What makes a nanobody fit the helical face of a Bacillota recombinase family protein?

The chemical problem here is a mixed surface. Two helices of the target offer a greasy strip of leucine and isoleucine, but lysine and arginine sit along it, with a glutamate among them, and a loop with a tryptophan borders one side. A binder has to cover the grease without burying charges that have no partner. The target is a recombinase family protein from Bacillota, and the binder is a nanobody, which meets it mainly through its three CDR loops. Both the structures and the verdicts on binding below were computed, and nothing was measured in a lab.

Target sequence: MKKKLKAWIFCRVAPHSPTSLLTFQKEQLEEIAEACNMEVVGTTQVISDGKWLNGFEIKSLLIQIRRKKFDILLINSPYRISIYPDVYEEFETICRLYNVKVLTYMDYISK

Starting nanobody sequence: QVQLQESGGGLVQPGGSLRLSCAASGTDDDFYVMGWYRQAPGKERELVASITDLGNIIYAESVEGRFTISRDNVKNTLYLQMNSLKPEDTAMYYCRDFINRSWGQGTQVTVSS

Predicted complex (target, then binder):
């Protein structure tokens, strides 16, 4: 039997957003994990501006990526990691360097 | 505050070789991811190669097989060995710390007869 892929769920909303949006993101991403038979090994739910990779919550995520604690990072969209596209591109490069695949809910449902 | 300083650029004939160095100094985090970007006149900056503190590496398709990125974690120094240089490799080469958003001042590489 091949082992299940391990997934990490990452959810973020901007300051002053309803916190129910974090729960909504998490539920959508859990749907993907279940449909694809992934084992969810961690979940991050944060309120932050979503700007730079040296923010506390992003550095915490990067530590888990560096340690290869999971195979798939589940996010609603690239915007959840950073509101700046070039910063997200560098984040995705880091994921590729550690052989972690980023899977977005928006890409999943667009099929 | 991380400071990055590149060296090793120059003028070289097609087919030649150069080795770029980037010395990093300042307060570091628990880990880092670094790379080389280049920008030719009138073109967008592009990632050439990147490396982690664990030695994982990605190259741009245009340089794979010709360029070798390496890192000395003790000295906190990043290297780019460039072999079989082509005129299209002509660009300003920049060292980049992905986490701290730091850039060096750049070192010019010119490949011309």
């Amino acid at each position: 039997m091949k082992k299940k892929l391990k997934a990490w769920i990452f959810c973020r909303v901007a300051p002053h957003s309803p916190t129910s949006l974090l729960t909504f993101q998490k539920e959508q991403l859990e749907e993907i994990a279940e449909a694809c038979n992934m084992e969810v090994v961690g979940t991050t739910q944060v309120i932050s501006d979503g700007k730079w990779l040296n923010g506390f919550e992003i550095k915490s995520l990067l530590i888990q990526i560096r340690r290869k604690k999971f195979d798939i990072l589940l996010i609603n969209s690239p915007y959840r990691i950073s509101i700046y596209p070039d910063v997200y591109e560098e984040f995705e490069t880091i994921c590729r360097l550690y052989n972690v695949k980023v899977l977005t809910y928006m890409d999943y449902i667009s099929k | 505050q991380v400071q990055l300083q590149e060296s090793g650029g120059g003028l070289v004939q097609p087919g030649g070789s150069l080795r770029l160095s980037c010395a990093a100094s300042g307060t570091d985090d628990d880990f880092y991811v670094m790379g080389w970007y280049r920008q030719a006149p009138g073109k967008e900056r592009e990632l050439v190669a990147s490396i982690t503190d664990l030695g994982n590496i990605i190259y741009a398709e245009s340089v794979e097989g010709r360029f070798t990125i390496s890192r000395d974690n003790v000295k906190n120094t990043l290297y780019l060995q460039m072999n079989s240089l082509k005129p299209e490799d002509t660009a300003m080469y920049y060292c980049r710390d992905f986490i701290n958003r730091s850039w060096g001042q750049g070192t010019q590489v010119t490949v011309s007869s």

Numbering simply runs along each chain as shown, so it is not a standard antibody scheme. Each design below changed the working design, and its mutations were kept only if predicted binding improved.

The first design carried R101Q, in CDR3. It is predicted to strengthen binding, so Gln101 joined the working design. The binder's Arg101 had rested on the target's Trp52. Gln101 instead lay against the target's Leu53 and hydrogen-bonded to its Glu90. A likely reason is that a neutral, polar side chain suits a spot with both a greasy and an acidic neighbor.

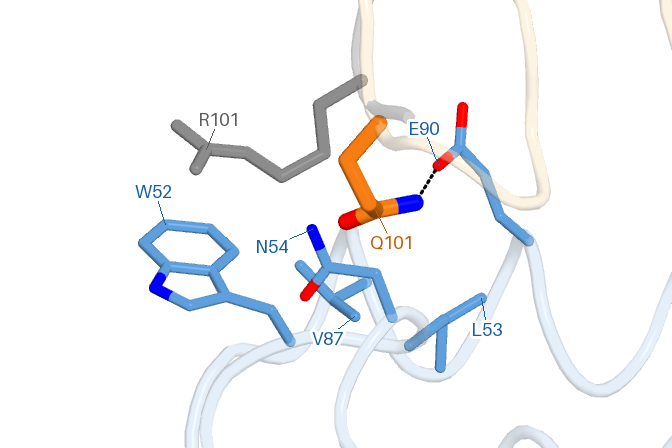
R101Q in close-up, with the old side chain in gray, the new one in orange, and the target's Trp52, Leu53, Asn54, Val87 and Glu90 in blue. Here and below, any dashes link polar atoms that lie close in one sampled model; the text goes by what most predictions agree on, which may be fewer bonds.

Next came D29P + F98L, one mutation in CDR1 and one in CDR3. Predicted affinity increased, and both were carried forward. Position 29 had no steady target contact before or after. The binder's Phe98 had covered the target's Glu90, Thr93 and Ile94, and Leu98 kept the first and last of these. The backbone of the binder's Asp30 also gained a hydrogen bond to the target's Arg66. Perhaps the smaller greasy side chain was enough for this patch, but the two mutations were never separated, so neither can take the credit.

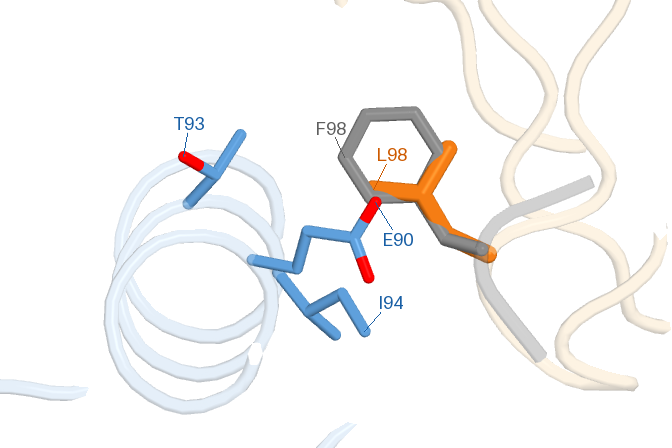
F98L in close-up, with the target's Glu90, Thr93 and Ile94.

Y32F removed a hydroxyl from CDR1. Predicted binding was unchanged, so the mutation was not adopted. Both Tyr32 and Phe32 sat at the fringe of the interface, only just reaching the target's Tyr98. The hydroxyl had no listed partner on the target, which probably explains why its loss mattered so little.

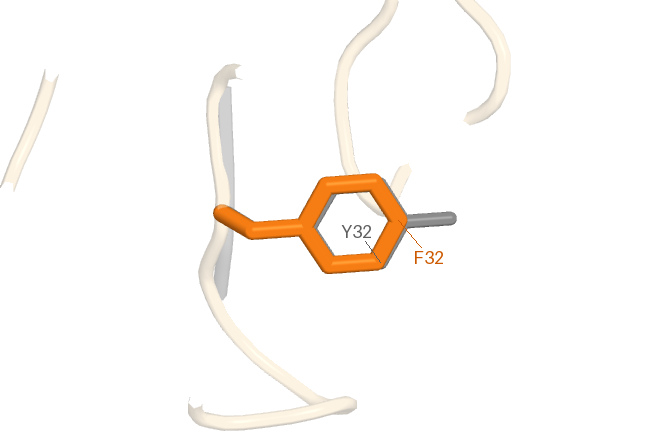
Y32F in close-up, where no target residue is close enough to be drawn.

L54R put a positive charge into CDR2. This design is predicted to bind worse. Leu54 of the binder had covered the target's Arg66 and Tyr98. Arg54 still touched Arg66 and hydrogen-bonded to its backbone, but it lost Tyr98 and brought two like charges close together. That repulsion is the probable cost.

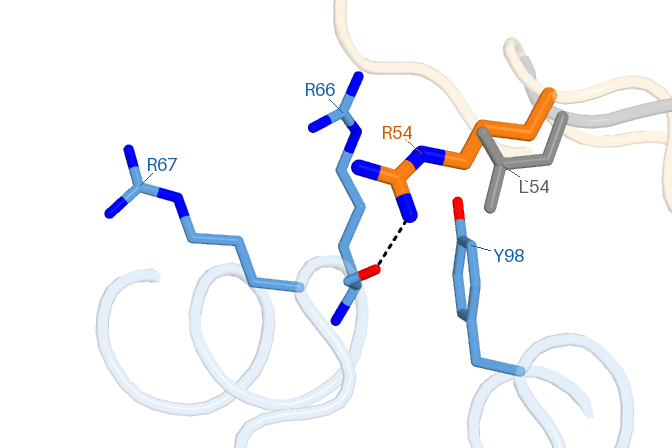
L54R in close-up, with the target's Arg66, Arg67 and Tyr98.

I58V + L98I made two conservative swaps, in CDR2 and CDR3. Predicted affinity decreased. The binder's Ile58 had lain against the target's Arg96 and Leu97, and the shorter Val58 kept only Leu97. Ile98 held the same two neighbors as Leu98, the target's Glu90 and Ile94. The lost contact at 58 may have contributed, but the pair leaves open how much each mutation cost.

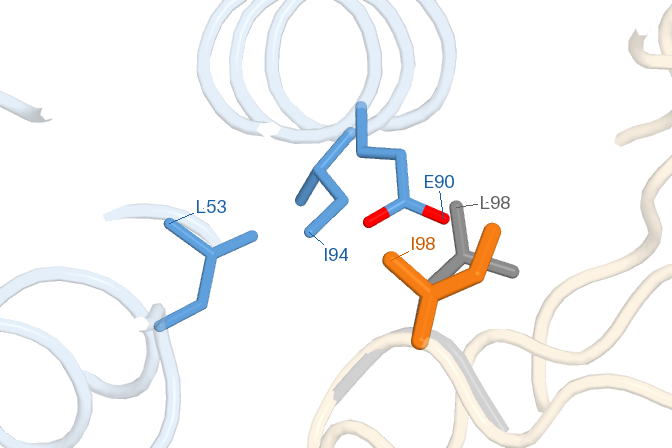
L98I in close-up, with the target's Leu53, Glu90 and Ile94.

L54E + I99R brought a charge into CDR2 and another into CDR3. The pair is expected to reduce affinity greatly, and the modelling gave no reliable arrangement at the interface. Before the change, Leu54 had covered the target's Arg66 and Tyr98, while Ile99 was loosely placed near Leu53, Asn54, Lys59, Leu62 and Ile94. An arginine at 99 would sit near a lysine and several greasy residues, a poor match on paper. Which mutation did more harm is unknown.

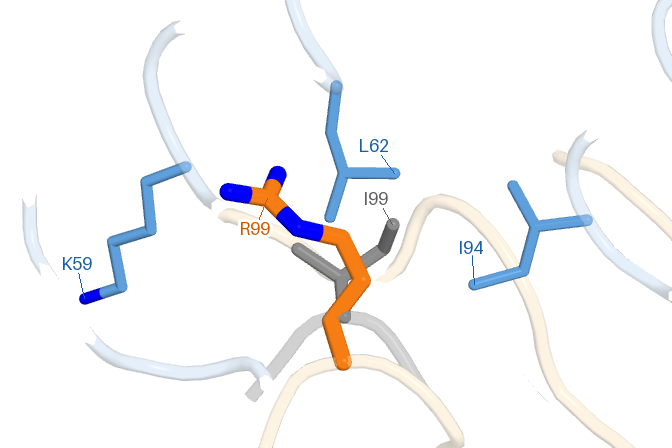
I99R in close-up, with the target's Lys59, Leu62 and Ile94.

D53R reversed a charge in CDR2. It is predicted to weaken binding severely, again without a dependable pose. The binder's Asp53 had formed a salt bridge with the target's Arg66 and a hydrogen bond to Tyr98. An arginine there would face another arginine, so repulsion in place of attraction is the simplest explanation.

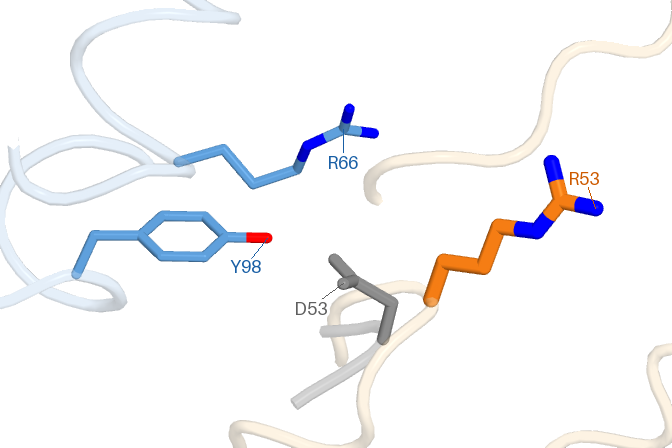
D53R in close-up, with the target's Arg66 and Tyr98.

S50N enlarged a small polar residue in CDR2. Predicted binding was reduced. Ser50 had only skimmed the target's Leu97, whereas Asn50 lay squarely against it. The contacts alone don't explain the result, since one was gained and none was listed as lost. Pressing a larger polar group onto a leucine may simply be unfavorable.

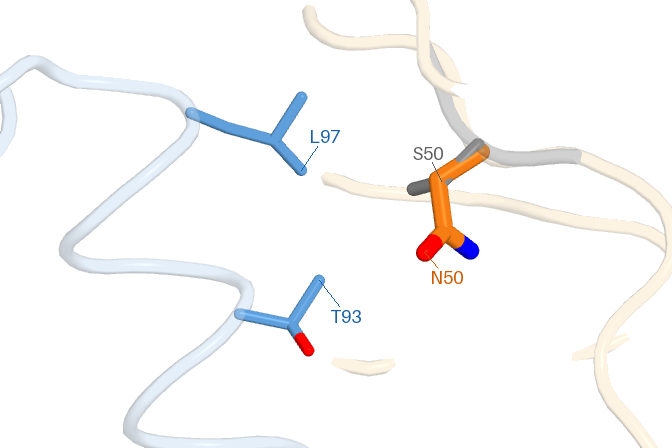
S50N in close-up, with the target's Thr93 and Leu97.

F31T + Q101G trimmed one side chain in CDR1 and another in CDR3. The design is predicted to bind far worse. Phe31 had covered the target's Leu62, Ile63 and Arg66, and Thr31 held nothing steadily. Gln101 had touched Leu53 and Asn54 and hydrogen-bonded to Glu90 and to the backbone of Leu53, all of which Gly101 gave up. The binder's Tyr32 and Ile99 picked up contacts with Arg66 and Leu62, but the Asp30 backbone hydrogen bond to Arg66 was lost. Less buried greasy surface is a fair guess at part of the cause.

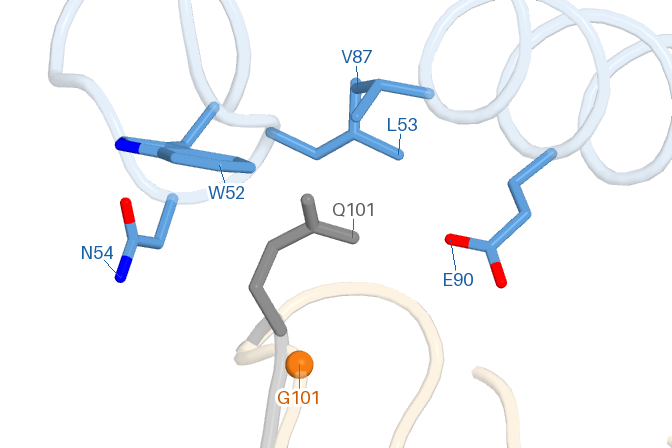
Q101G in close-up, from the design that also carried F31T, with the target's Trp52, Leu53, Asn54, Val87 and Glu90.

Q101G was then tried alone. Predicted affinity decreased, though not as drastically as with F31T alongside. The same Gln101 contacts with Leu53, Asn54 and Glu90 vanished, while the binder's Leu98 and Ile99 gained contacts with the target's Thr93 and Leu62. Glycine has no side chain to replace what glutamine did, which probably accounts for the loss. The comparison also suggests that F31T did harm of its own.

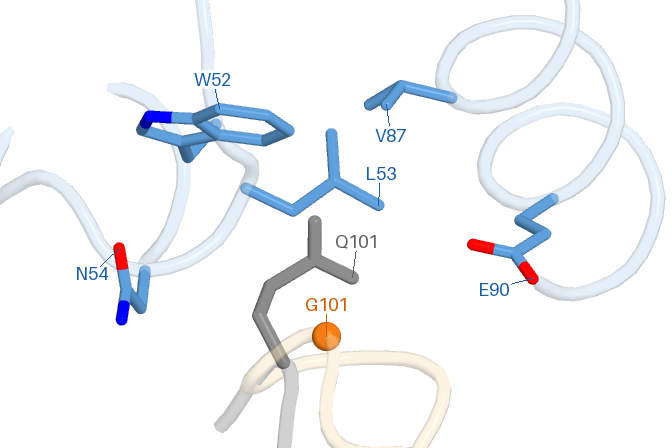
Q101G alone in close-up, with the target's Trp52, Leu53, Asn54, Val87 and Glu90.

Y32L replaced the CDR1 aromatic with an aliphatic side chain. Predicted binding was much reduced. On paper Leu32 gained contacts, lying against the target's Arg66 and making a backbone hydrogen bond to Tyr98. Its neighbors paid for them: Asp30 lost its backbone hydrogen bond to Arg66, and Phe31 came away from Leu62 and Ile63. Given that Y32F was tolerated, an aromatic ring at 32 may help to keep this loop in place.

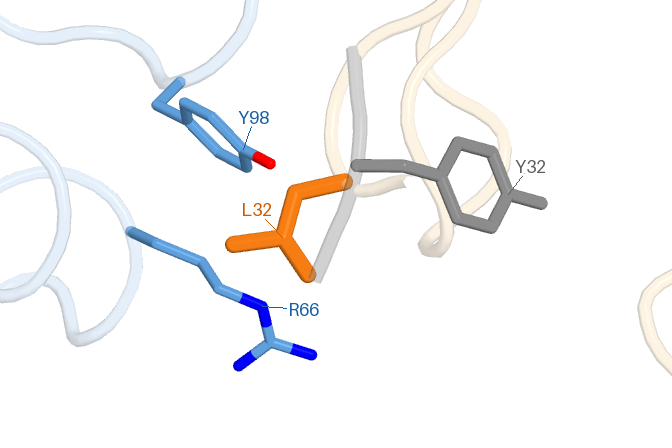
Y32L in close-up, with the target's Arg66 and Tyr98.

I58E + L98T introduced an acid in CDR2 and a small polar residue in CDR3. Predicted affinity was about the same, so neither was kept. Ile58's contacts with the target's Arg96 and Leu97 gave way to a salt bridge between Glu58 and Arg96. Thr98 still touched Glu90 and Ile94, and the backbone of the binder's Asn100 gained a hydrogen bond to the target's Asn54. A gain from one mutation could be hiding a loss from the other, but this pair alone can't show it.

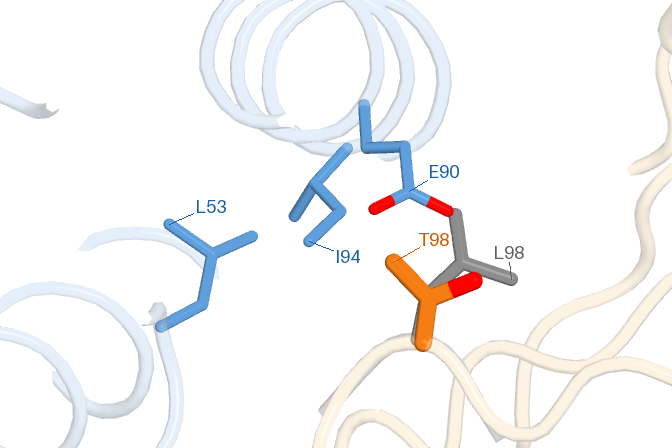
L98T in close-up, with the target's Leu53, Glu90 and Ile94.

T52Y put a bulky aromatic into CDR2. It is expected to reduce affinity sharply, and no trustworthy pose emerged. Thr52 of the binder had nestled against the target's Leu97 and Tyr98. Tyrosine is much larger, so a lack of room is the likely trouble.

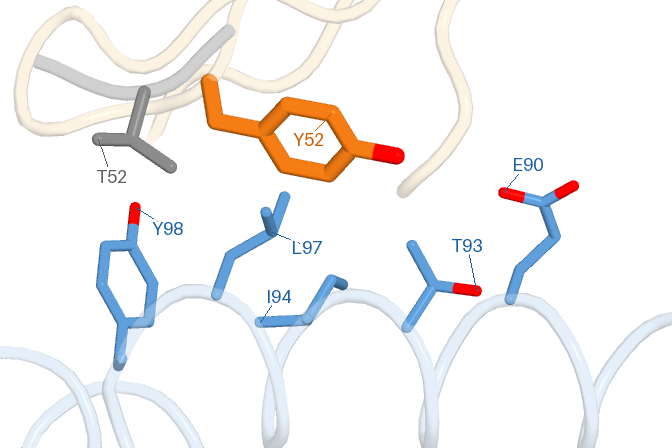
T52Y in close-up, with the target's Glu90, Thr93, Ile94, Leu97 and Tyr98.

L98W + N100W placed two tryptophans in CDR3. The design is predicted to bind far worse, with its interface left unresolved. Leu98 had covered the target's Glu90 and Ile94, and Asn100 had hydrogen-bonded to Lys59. Two such large side chains were probably too much for the space, though the blame can't be divided between them.

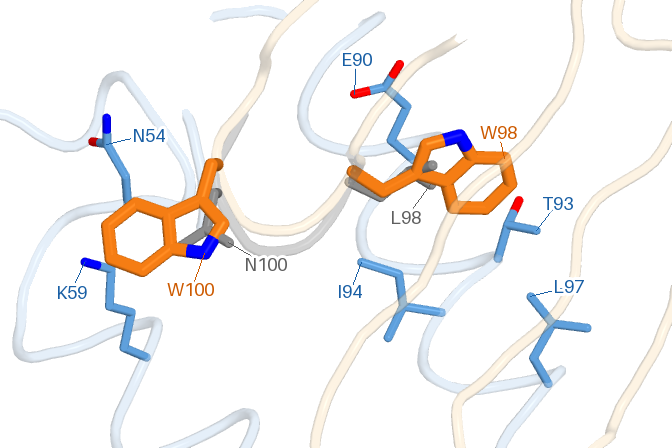
L98W + N100W in close-up, with the target's Asn54, Lys59, Glu90, Thr93, Ile94 and Leu97.

Y32G + N56E altered CDR1 and CDR2 together. Predicted binding was weaker. Gly32, like Tyr32, only just reached the target's Tyr98. Asn56 had rested on Leu97 and hydrogen-bonded to its backbone, and Glu56 kept only the first of these contacts. Losing that hydrogen bond could have hurt, as could losing the ring at 32, and the pair doesn't say which mattered.

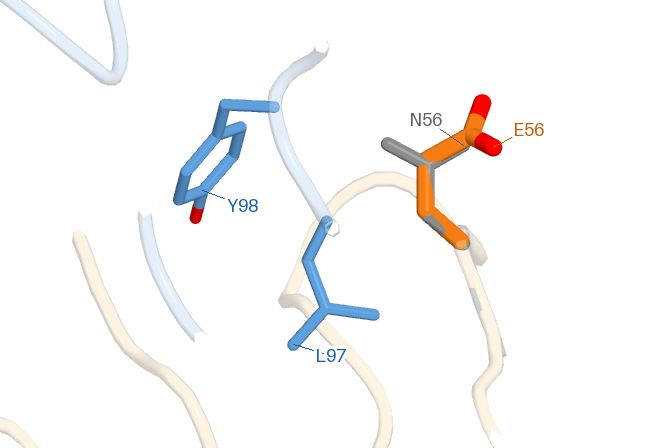
N56E in close-up, with the target's Leu97 and Tyr98.

D53N took the charge off CDR2's Asp53 while barely changing its size. It is predicted to weaken binding greatly. Asn53 kept the hydrogen bond to the target's Tyr98 but not the salt bridge with Arg66. Nearby, Phe31 lost Ile63 and Leu54 lost Arg66. The missing negative charge is the most natural explanation.

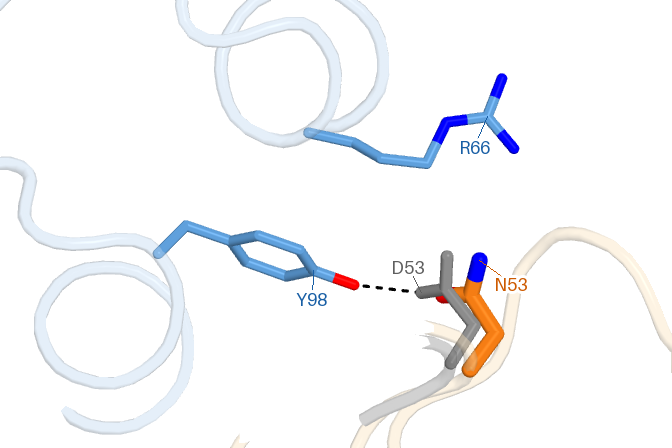
D53N in close-up, with the target's Arg66 and Tyr98.

F31D swapped CDR1's large aromatic for a small acid. Predicted affinity fell heavily. Phe31's contacts with the target's Leu62, Ile63 and Arg66 disappeared, and Asp31 made no steady ones, despite the arginine nearby. Asp53 also lost its hydrogen bond to Tyr98. A small charged group probably can't replace an aromatic ring over leucine and isoleucine.

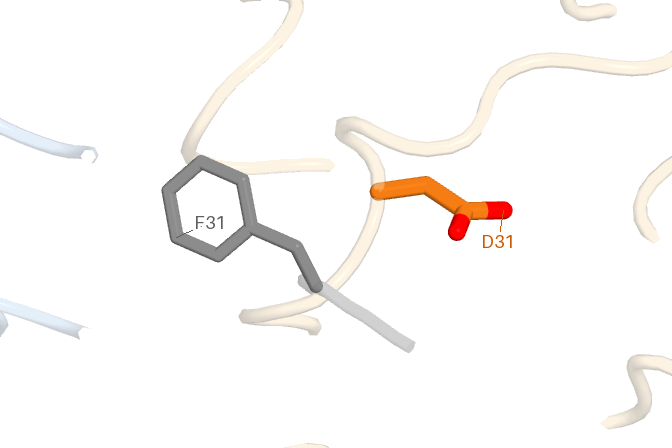
F31D in close-up, with the old binder laid onto the new pose and no target residue close enough to be drawn.

D53E lengthened the CDR2 acid by one carbon. Predicted binding was essentially unchanged, and Asp53 stayed. Glu53 preserved both the salt bridge with the target's Arg66 and the hydrogen bond to Tyr98, although the binder's Leu54 lost its contact with Arg66. Keeping the negative charge was probably what counted.

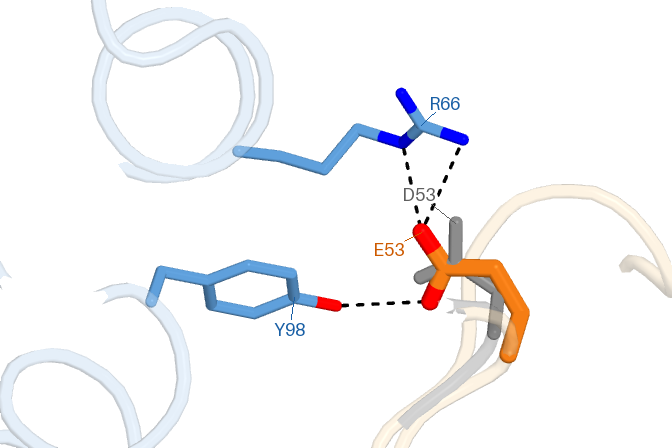
D53E in close-up, with the target's Arg66 and Tyr98.

I58E was tested by itself in CDR2. This design is predicted to bind better, and Glu58 entered the working design. Ile58's contacts with the target's Arg96 and Leu97 were exchanged for a salt bridge to Arg96, and Asn100's backbone again hydrogen-bonded to Asn54. Opposite charges meeting is the likely benefit. Set beside the earlier pair, this suggests that L98T had cancelled the gain.

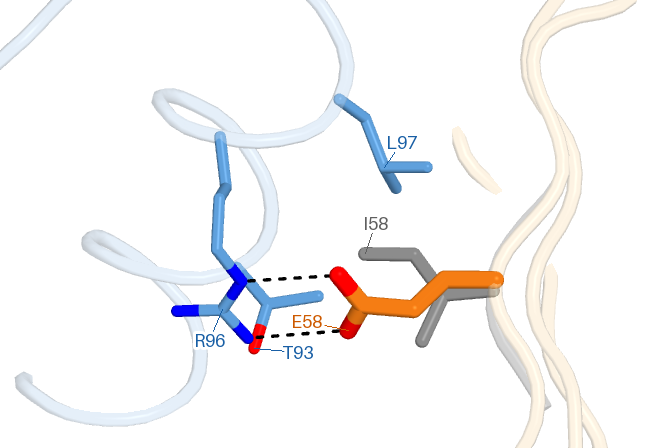
I58E in close-up, with the target's Thr93, Arg96 and Leu97.

That was the last design, and it is the best of the series. It carries D29P, I58E, F98L and R101Q, and its predicted affinity is far higher than that of the starting nanobody.

Final nanobody sequence: QVQLQESGGGLVQPGGSLRLSCAASGTDPDFYVMGWYRQAPGKERELVASITDLGNIEYAESVEGRFTISRDNVKNTLYLQMNSLKPEDTAMYYCRDLINQSWGQGTQVTVSS

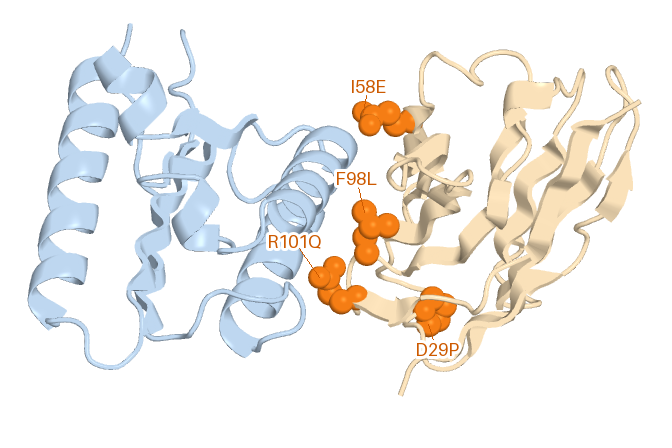
The whole final complex, with the target in pale blue, the binder in pale orange, and the side chains that differ from the start as orange spheres.

So what does this target want from a binder? The predictions favor an acid at 53 to pair with the target's Arg66: Asp and Glu did equally well, while Asn and Arg did far worse. They favor another acid at 58, facing the target's Arg96. Position 31 wants a large aromatic over Leu62 and Ile63, since Asp failed badly there and Thr seemed to add harm. Position 32 appears to want an aromatic ring, with or without its hydroxyl.

Leucine is the best choice seen at 54, where a positive charge next to Arg66 is best avoided; Glu was tried only alongside I99R. Leucine also looks best at 98, where Thr seemed to cost affinity, while Ile and Trp were tested only in pairs. Gln suits 101 better than Arg or Gly, plausibly because it reaches both Leu53 and Glu90. Small residues are favored at 50 and 52, near Leu97. Asn at 56 and 100 made useful-looking contacts, but their replacements were only tested in pairs, and the value of Pro29 is equally unsettled.

In short, the predictions favor greasy side chains over the leucines and isoleucines, acids opposite the arginines, and restraint with bulk where the fit is already close.